The target was an ASCH domain-containing protein, or possibly one domain of it: MKILHLTIKKKWFDLIASGKKTMEYRENKPYWQKRLLNGETPKVFNFVRFKNGYGNVPVMDVEFKGITFTNPTWCIPANGEIITGSTIVVKLGMVLNINVPGA

The starting binder was a nanobody: QVQLVESGGGLVQAGGSLRLSCAASGSISGFLGVGWYRQAPGKQRELVAAILFDGDTQYADSVKGRFTISRDNAKNTVYLQMNSLKPGDTAVYYCNLEVDRDGKLYPYWGQGTQVTVSS

Predicted starting complex, target first:
């Protein structure tokens, strides 16, 4: 089983949890290329596990729907996220599970 | 495959300062972040500070304004600057590194460094 572990801020975590955000964007640079690609070929994961920080924090599992690429000159999706230039896109499906520590 | 070496602990008077270092050897490609934890005698281990792969930081409320976490990418080293130390900061401090490699999460822990703050 292969799980893509991503750390995101509370704003984006909440938007994904509500179903309002279905794309995760990452700059197309070496760190993310190594995390998301085998050379030039997109990796495949069973699901994405989002963490709202480091340590004992809220965690959410979401369907992985593939990796694609975009290269906008500028783009501000309705959720206020700013996207420009060569970008790797992680496509998300259904929220599978949410675990909030201490709740 | 990754080894962490903490240093910089010791005995210090209240109000003093120490700087902890956590140096990583081996490949840290895919690291998510580095956390400093501490464990005092008879207490559970707690997260004190963390620095994420993108430079974002987190602090426990008990250390905000006194502790600063930073990273030197060229040296693969994370620092915890601890100012205005109090006897309540006495603990073994542990460095933790998390790496996501090919869909598996790998945690790495240092051996710990003792910090003792005398009144």
């Amino acid at each position: 089983m292969k799980i893509l572990h991503l750390t995101i801020k509370k704003k984006w975590f909440d938007l994904i949890a509500s179903g309002k955000k279905t794309m995760e964007y990452r700059e197309n640079k070496p760190y993310w290329q190594k995390r998301l690609l085998n050379g030039e070929t997109p990796k495949v994961f069973n699901f994405v596990r989002f963490k709202n920080g480091y340590g004992n924090v809220p965690v959410m599992d979401v369907e992985f729907k593939g990796i694609t690429f975009t290269n906008p000159t500028w783009c501000i999706p309705a959720n206020g996220e700013i996207i420009t230039g060569s970008t790797i896109v992680v496509k998300l499906g259904m929220v599978l599970n949410i675990n909030v520590p201490g709740a | 495959q990754v080894q962490l070496v903490e240093s910089g602990g010791g005995l210090v008077q209240a109000g003093g300062s120490l700087r902890l270092s956590c140096a990583a050897s081996g490949s840290i490609s895919g690291f998510l972040g580095v956390g400093w934890y501490r464990q005092a005698p008879g207490k559970q281990r707690e997260l004190v500070a963390a620095i994420l792969f993108d430079g974002d930081t987190q602090y426990a409320d008990s250390v905000k304004g006194r502790f600063t976490i930073s990273r030197d990418n060229a040296k693969n080293t994370v620092y915890l600057q601890m100012n205005s130390l109090k006897p309540g900061d006495t603990a073994v401090y542990y460095c933790n590194l998390e790496v996501d490699r090919d869909g598996k999460l790998y945690p790495y822990w240092g051996q710990g460094t003792q910090v003792t703050v005398s009144s």

The site spanned the target's strand residues I3, H5, T7, R26 and K51, its helical residues Y31, W32, K34 and R35, and loop residues including K9, K43 and Y54. Target Y54 lay among the binder's G35, Y37, L47, A50, L52, Q58, N96 and E98. Positions are numbered sequentially along each chain, without an antibody scheme.

Every structure and outcome here was computed, and none was measured in a lab.

## Candidate 1: position 53

The first change was F to D at position 53, in CDR2, where the ring had rested against target Y31 and W32. The predicted result was weaker engagement, so the starting design stayed. D53 formed salt bridges with target R26 and R35, but left Y31, and the binder lost its bridges to target K9 and K43 and its backbone bond to I3. The new charge pairs apparently did not repay those losses.

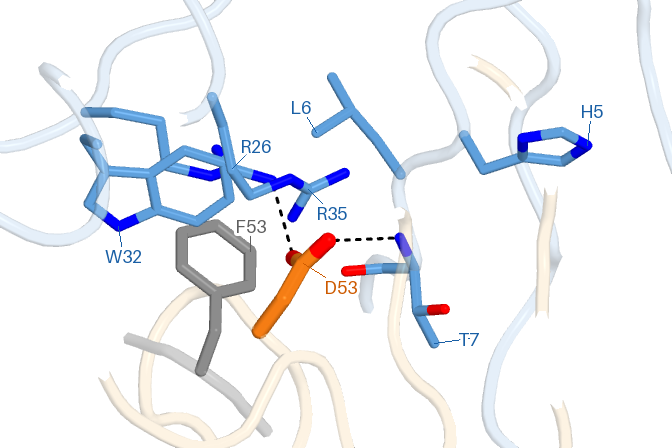
F to D at position 53 near target T7, R26, W32 and R35, with the old binder laid onto the new pose (old side chain gray, new orange, target blue). The close-ups each come from a single predicted structure, whose polar contacts are dashed; the description keeps to bonds found in a majority of the models.

## Candidate 2: positions 54 and 56

This candidate combined D to E at position 54 with D to Q at position 56. D54 had no consistent partner, while D56 formed a salt bridge with target K9. Carrying both, the binder was predicted to bind better and became the best design so far. E54 grazed target T7 and W32, and Q56 lay against K9. That salt bridge seemed dispensable, though this comparison could not assign the gain.

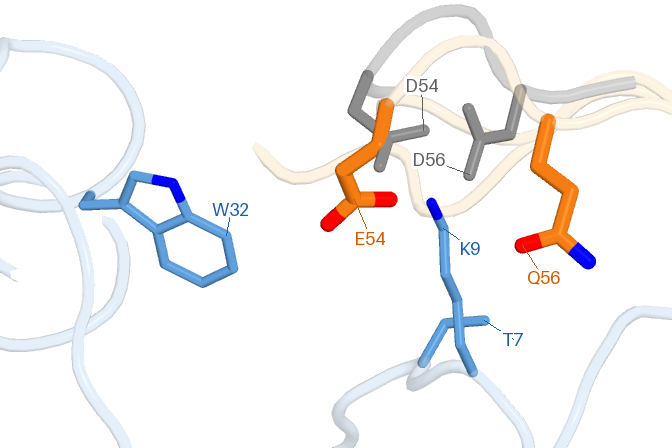
D to E at position 54 and D to Q at position 56, with target T7, K9 and W32.

## Candidate 3: position 103

In CDR3, G to S at position 103 replaced a residue hydrogen-bonded, backbone to backbone, with target I3. Per the model, this probably left affinity about the same, and it was not kept. S103 still bonded to the backbone of target I3 and leaned against K2 and I3, suggesting room for a small side chain but little reward.

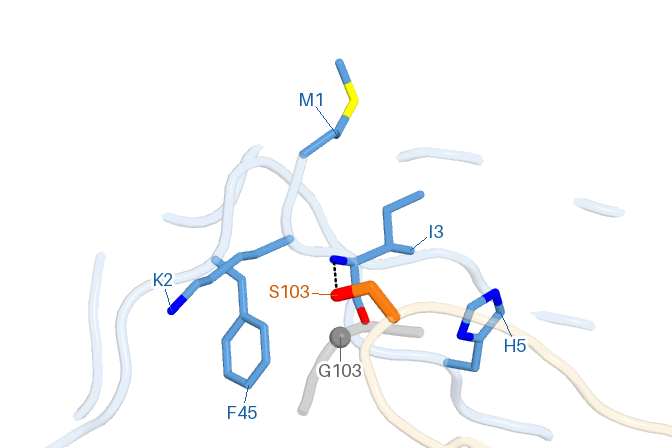
G to S at position 103, with target K2, I3 and H5.

## Candidate 4: position 53

F to Y at position 53 added a hydroxyl to the ring touching target Y31 and W32. The computed outcome was an improvement, and Y53 was carried forward. It stayed against target Y31, while binder G33 gained a backbone hydrogen bond to target Y54. A ring with a polar tip may suit this aromatic patch flanked by arginines.

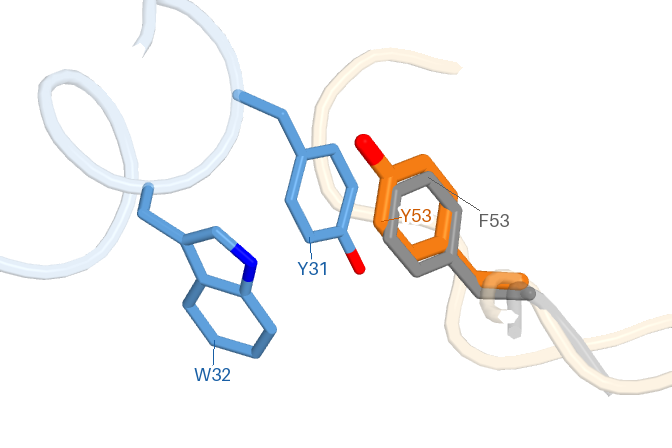
F to Y at position 53, with target Y31 and W32.

## Candidate 5: positions 29 and 31

In CDR1, S to Y at position 29 came with F to W at position 31. S29 had touched target K34, and the backbone of F31 bonded to target Y31. With both, the binder was expected to bind better, making this the best design so far. Both contacts persisted, although binder G33 lost its bond. Larger rings may cover more of the target helix, but neither change could be credited alone.

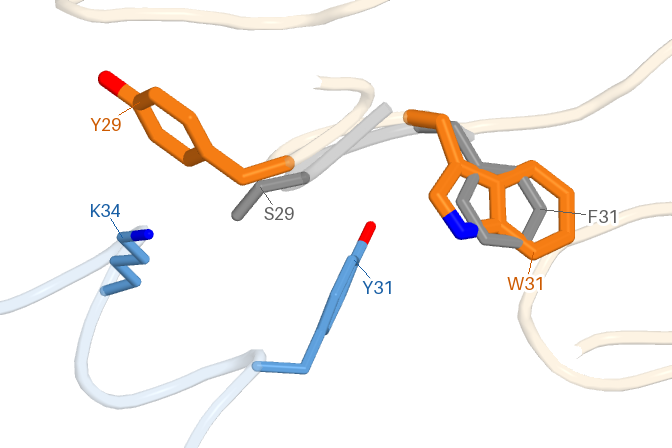
S to Y at position 29 and F to W at position 31, with target Y31 and K34.

## Candidate 6: position 54

E to D at position 54 shortened a side chain that brushed target T7, R26 and W32. The model suggested lower affinity, so E54 stayed. D54 made no lasting contact. Since the charge was the same, reach probably mattered, which suggests that E54 had contributed in candidate 2.

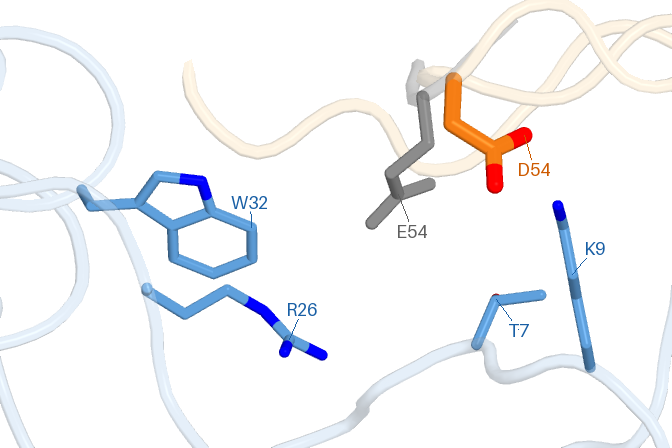
E to D at position 54, with target T7, R26 and W32.

## Candidate 7: positions 29 and 53

Here the changes were Y to V at position 29, beside target K34, and Y to V at position 53, beside target Y31 and W32. The predicted outcome was a loss, and both tyrosines stayed. V29 still touched target K34, while V53 reached only Y31. Valine offers less surface than a ring, which could have mattered at either position.

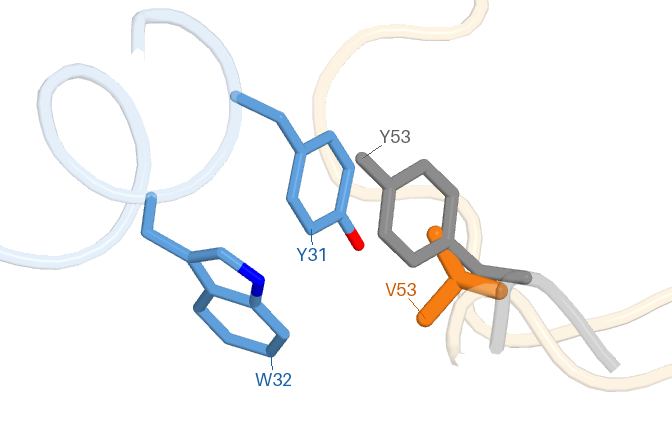
Y to V at position 53, with target Y31 and W32.

## Candidate 8: positions 30 and 54

G to S at position 30 was paired with E to K at position 54. G30 had skimmed target Y31 and R35, and E54 target T7, R26 and W32. This binder was predicted to bind far worse than the best design so far and was dropped. S30 met target R35, while K54 found no regular partner. A positive charge near target R26 may have been unfavorable, as may the loss of glycine's flexibility.

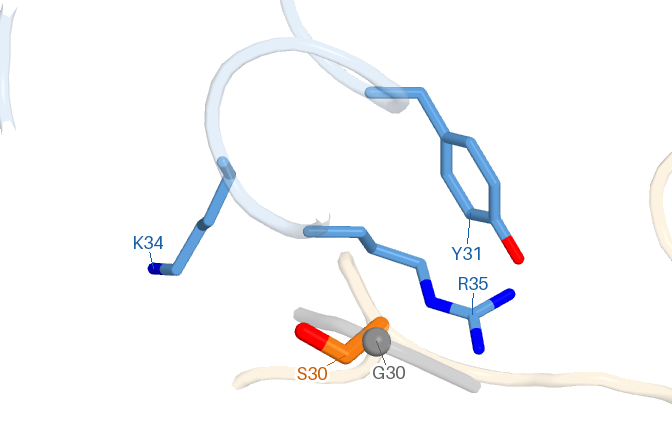
G to S at position 30, with target Y31, K34 and R35.

## Candidate 9: position 29

Y to R at position 29 replaced the ring lying against target K34. Per the model, this probably lowered affinity, and Y29 remained. R29 kept the contact but brought its positive charge close to the lysine's, making repulsion a likely reason.

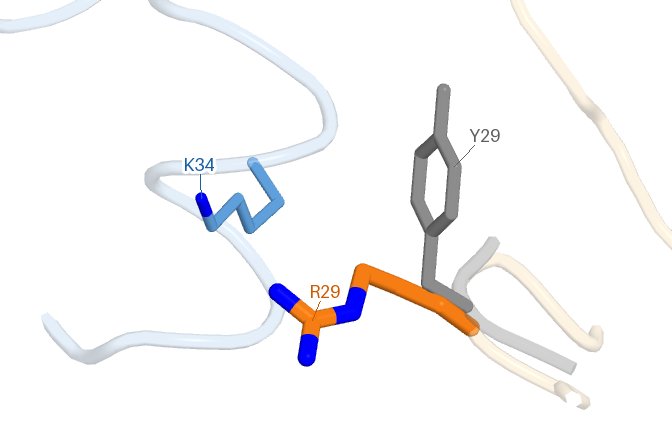
Y to R at position 29, with target K34.

## Candidate 10: positions 52 and 54

L to R at position 52 accompanied E to N at position 54. L52 had pressed against target T7 and Y54, and E54 lightly touched target T7, R26 and W32. The computed effect was a large loss, and neither was kept. R52 retained target T7 but lost Y54, and N54 grazed T7 and I8. Binder Y53 gained a bond to target T7, while binder L105 left target H5. Losing a hydrophobic contact and an acid could both have hurt.

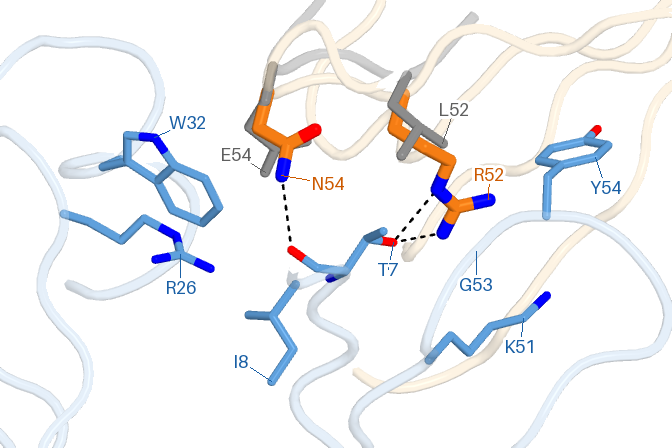
L to R at position 52 and E to N at position 54, with target T7, I8, R26 and Y54.

## Candidate 11: positions 35 and 52

G to D at position 35 joined L to R at position 52. The backbone of G35 had bonded to target Y54, while L52 touched that tyrosine and T7. Carrying these, the binder was expected to bind far worse and was set aside. It docked differently, with D35 bridging to target K9 and K11, and R52 bridging to target E24 but lying near the positive K21 and R26. Larger, charged side chains probably could not accommodate target Y54.

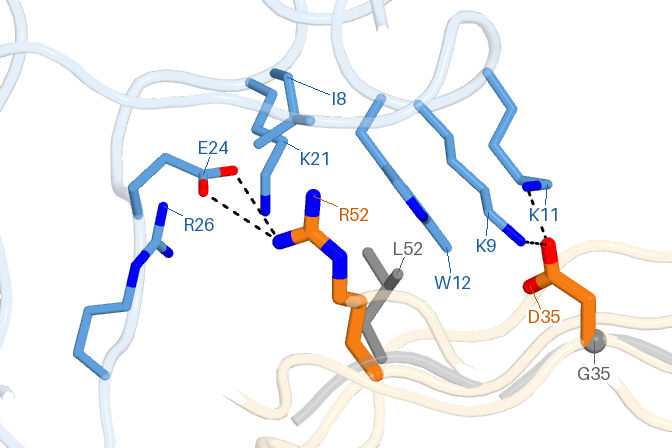
G to D at position 35 and L to R at position 52, with target K9, K11, E24 and R26 and the old binder laid onto the new pose.

## Candidate 12: positions 50 and 52

A to L at position 50 and L to Y at position 52 enlarged two neighbors of target Y54, the second also touching T7. The model indicated much lower affinity, and the pair was discarded. The binder shifted, leaving L50 without a partner and Y52 against target L15 and K20. Binder G35, L47 and Q58 lost interactions with target Y54, suggesting that its pocket had been overfilled.

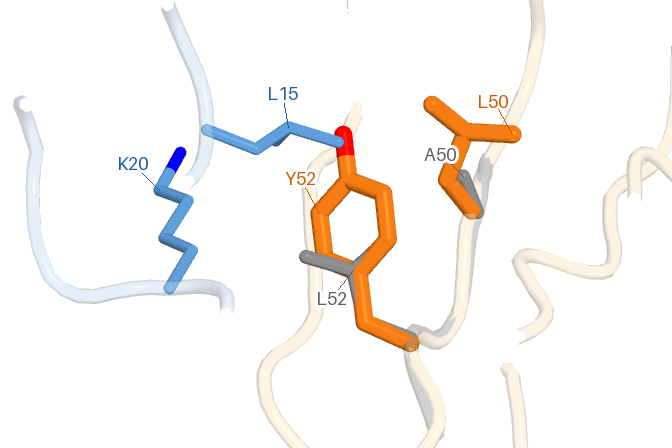
A to L at position 50 and L to Y at position 52, with target L15 and K20 and the old binder laid onto the new pose.

## Candidate 13: positions 29 and 30

Y to W at position 29 came with G to M at position 30. Y29 had rested on target K34, and G30 brushed target Y31 and R35. Predicted engagement fell, so neither was retained. W29 stayed on target K34, and M30 met K34 and R35. These contacts did not explain the loss, though the loop may have favored glycine's flexibility.

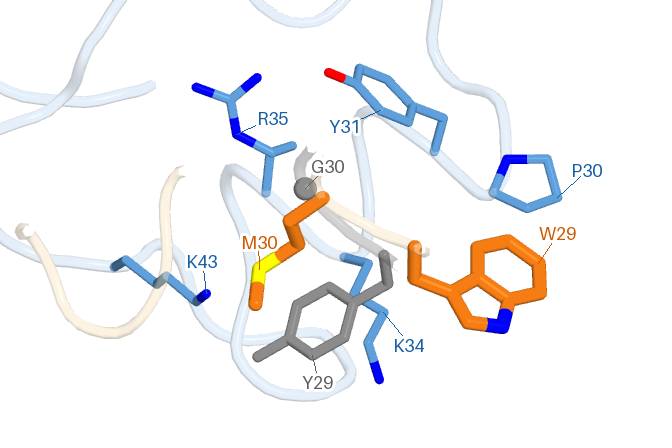
Y to W at position 29 and G to M at position 30, with target Y31, K34 and R35.

## Candidate 14: position 34

V to Y at position 34 enlarged a CDR1 residue in marginal contact with target Y54. The binder was predicted to bind much like the best design so far, and V34 stayed. The contact remained faint, so the ring probably added little to the interface. Binder G33 regained its bond to target Y54 without evident benefit.

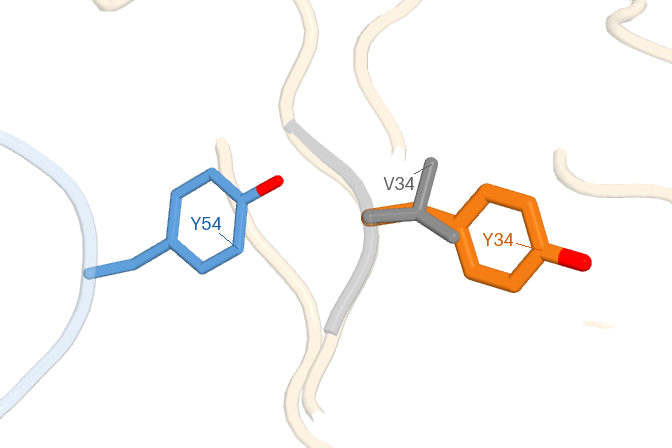
V to Y at position 34, with target Y54.

## Candidate 15: positions 30 and 105

G to W at position 30, near target Y31 and R35, was combined with L to E at position 105, which had rested against target H5. Per the model, affinity probably fell sharply, and both were dropped. The binder could not be placed reliably, so no new contacts could be read. Crowding at position 30 and lost hydrophobic contact at 105 were both plausible causes.

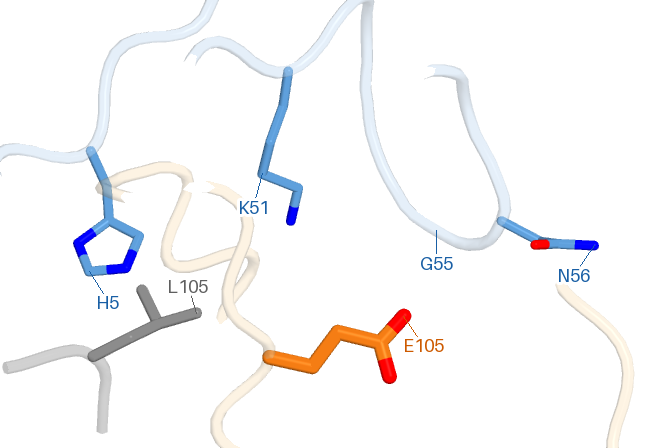
L to E at position 105, with target H5 and K51 and the variant laid onto the earlier design's pose.

## Candidate 16: positions 100 and 103

This candidate carried D to S at position 100 and G to D at position 103. D100 had hydrogen-bonded to the side chain and backbone of target H5 and formed a salt bridge with R35, while G103 bonded to target I3. The computed outcome was a large loss, and neither was adopted. S100 merely touched target H5. D103 bonded to target I3 and H5, and binder E54 gained a bridge to target R26. These gains apparently could not replace the D100 network, although D103 may also have hurt.

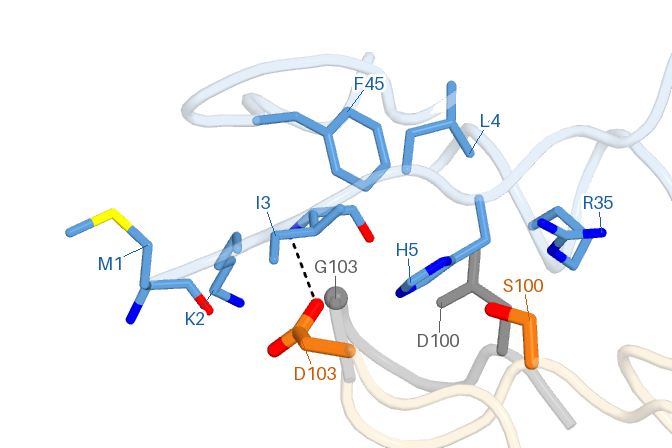
D to S at position 100 and G to D at position 103, with target K2, I3, H5 and R35.

## Candidate 17: positions 98 and 100

E to W at position 98 accompanied D to Y at position 100. E98 had bridged to target K51 and touched Y54, while D100 held target H5 and R35. With both, the binder was predicted to bind far worse and was not kept. No trustworthy placement emerged. Replacing two acids with bulky rings probably removed charge pairing and crowded the interface.

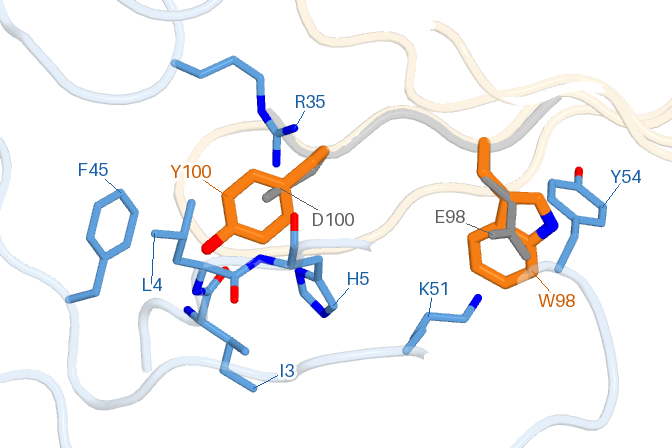
E to W at position 98 and D to Y at position 100, with target H5, R35, K51 and Y54 and the variant laid onto the earlier design's pose.

## The resulting design

Candidate 5 was the best overall, carrying Y29, W31, Y53, E54 and Q56. It was predicted to bind far better than the starting design, with a confidently modelled interface.

Its sequence was: QVQLVESGGGLVQAGGSLRLSCAASGSIYGWLGVGWYRQAPGKQRELVAAILYEGQTQYADSVKGRFTISRDNAKNTVYLQMNSLKPGDTAVYYCNLEVDRDGKLYPYWGQGTQVTVSS

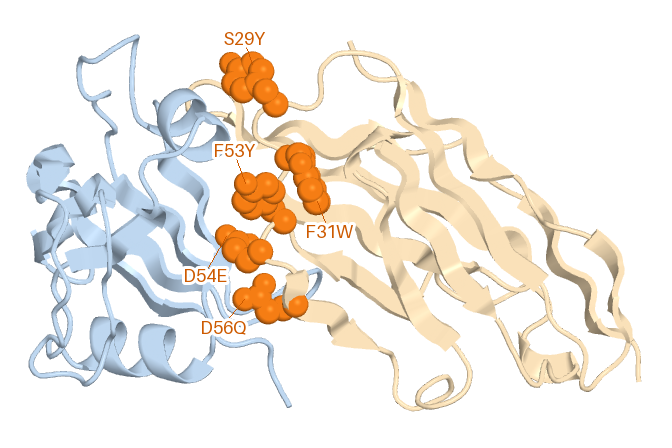
The whole final complex, with the target pale blue, the binder pale orange and side chains differing from the start as orange spheres.

The predictions favored a snug pocket for target Y54, with small G35 and A50, hydrophobic Y37, L47 and L52, and hydrogen bonds from Q58 and N96. They also favored keeping CDR3's E98, D100 and D102 opposite target K51, R35 and K43, with D100 and L105 against target H5 and G or S at position 103 beside target I3. Much of this evidence came from paired changes or retained contacts, leaving individual contributions uncertain.

Along the target helix, the model preferred Y at position 53 against target Y31 and W32, and Y29 with W31 near target K34 and Y31. Position 54 favored the reach of E, while neutral Q served at position 56.

The predictions argued against bulk or charge in the pocket for target Y54, positive side chains facing target K34 or R26, removing the CDR3 acids at positions 98 and 100, and, less certainly, replacing binder G30. New salt bridges did not compensate when established contacts were lost.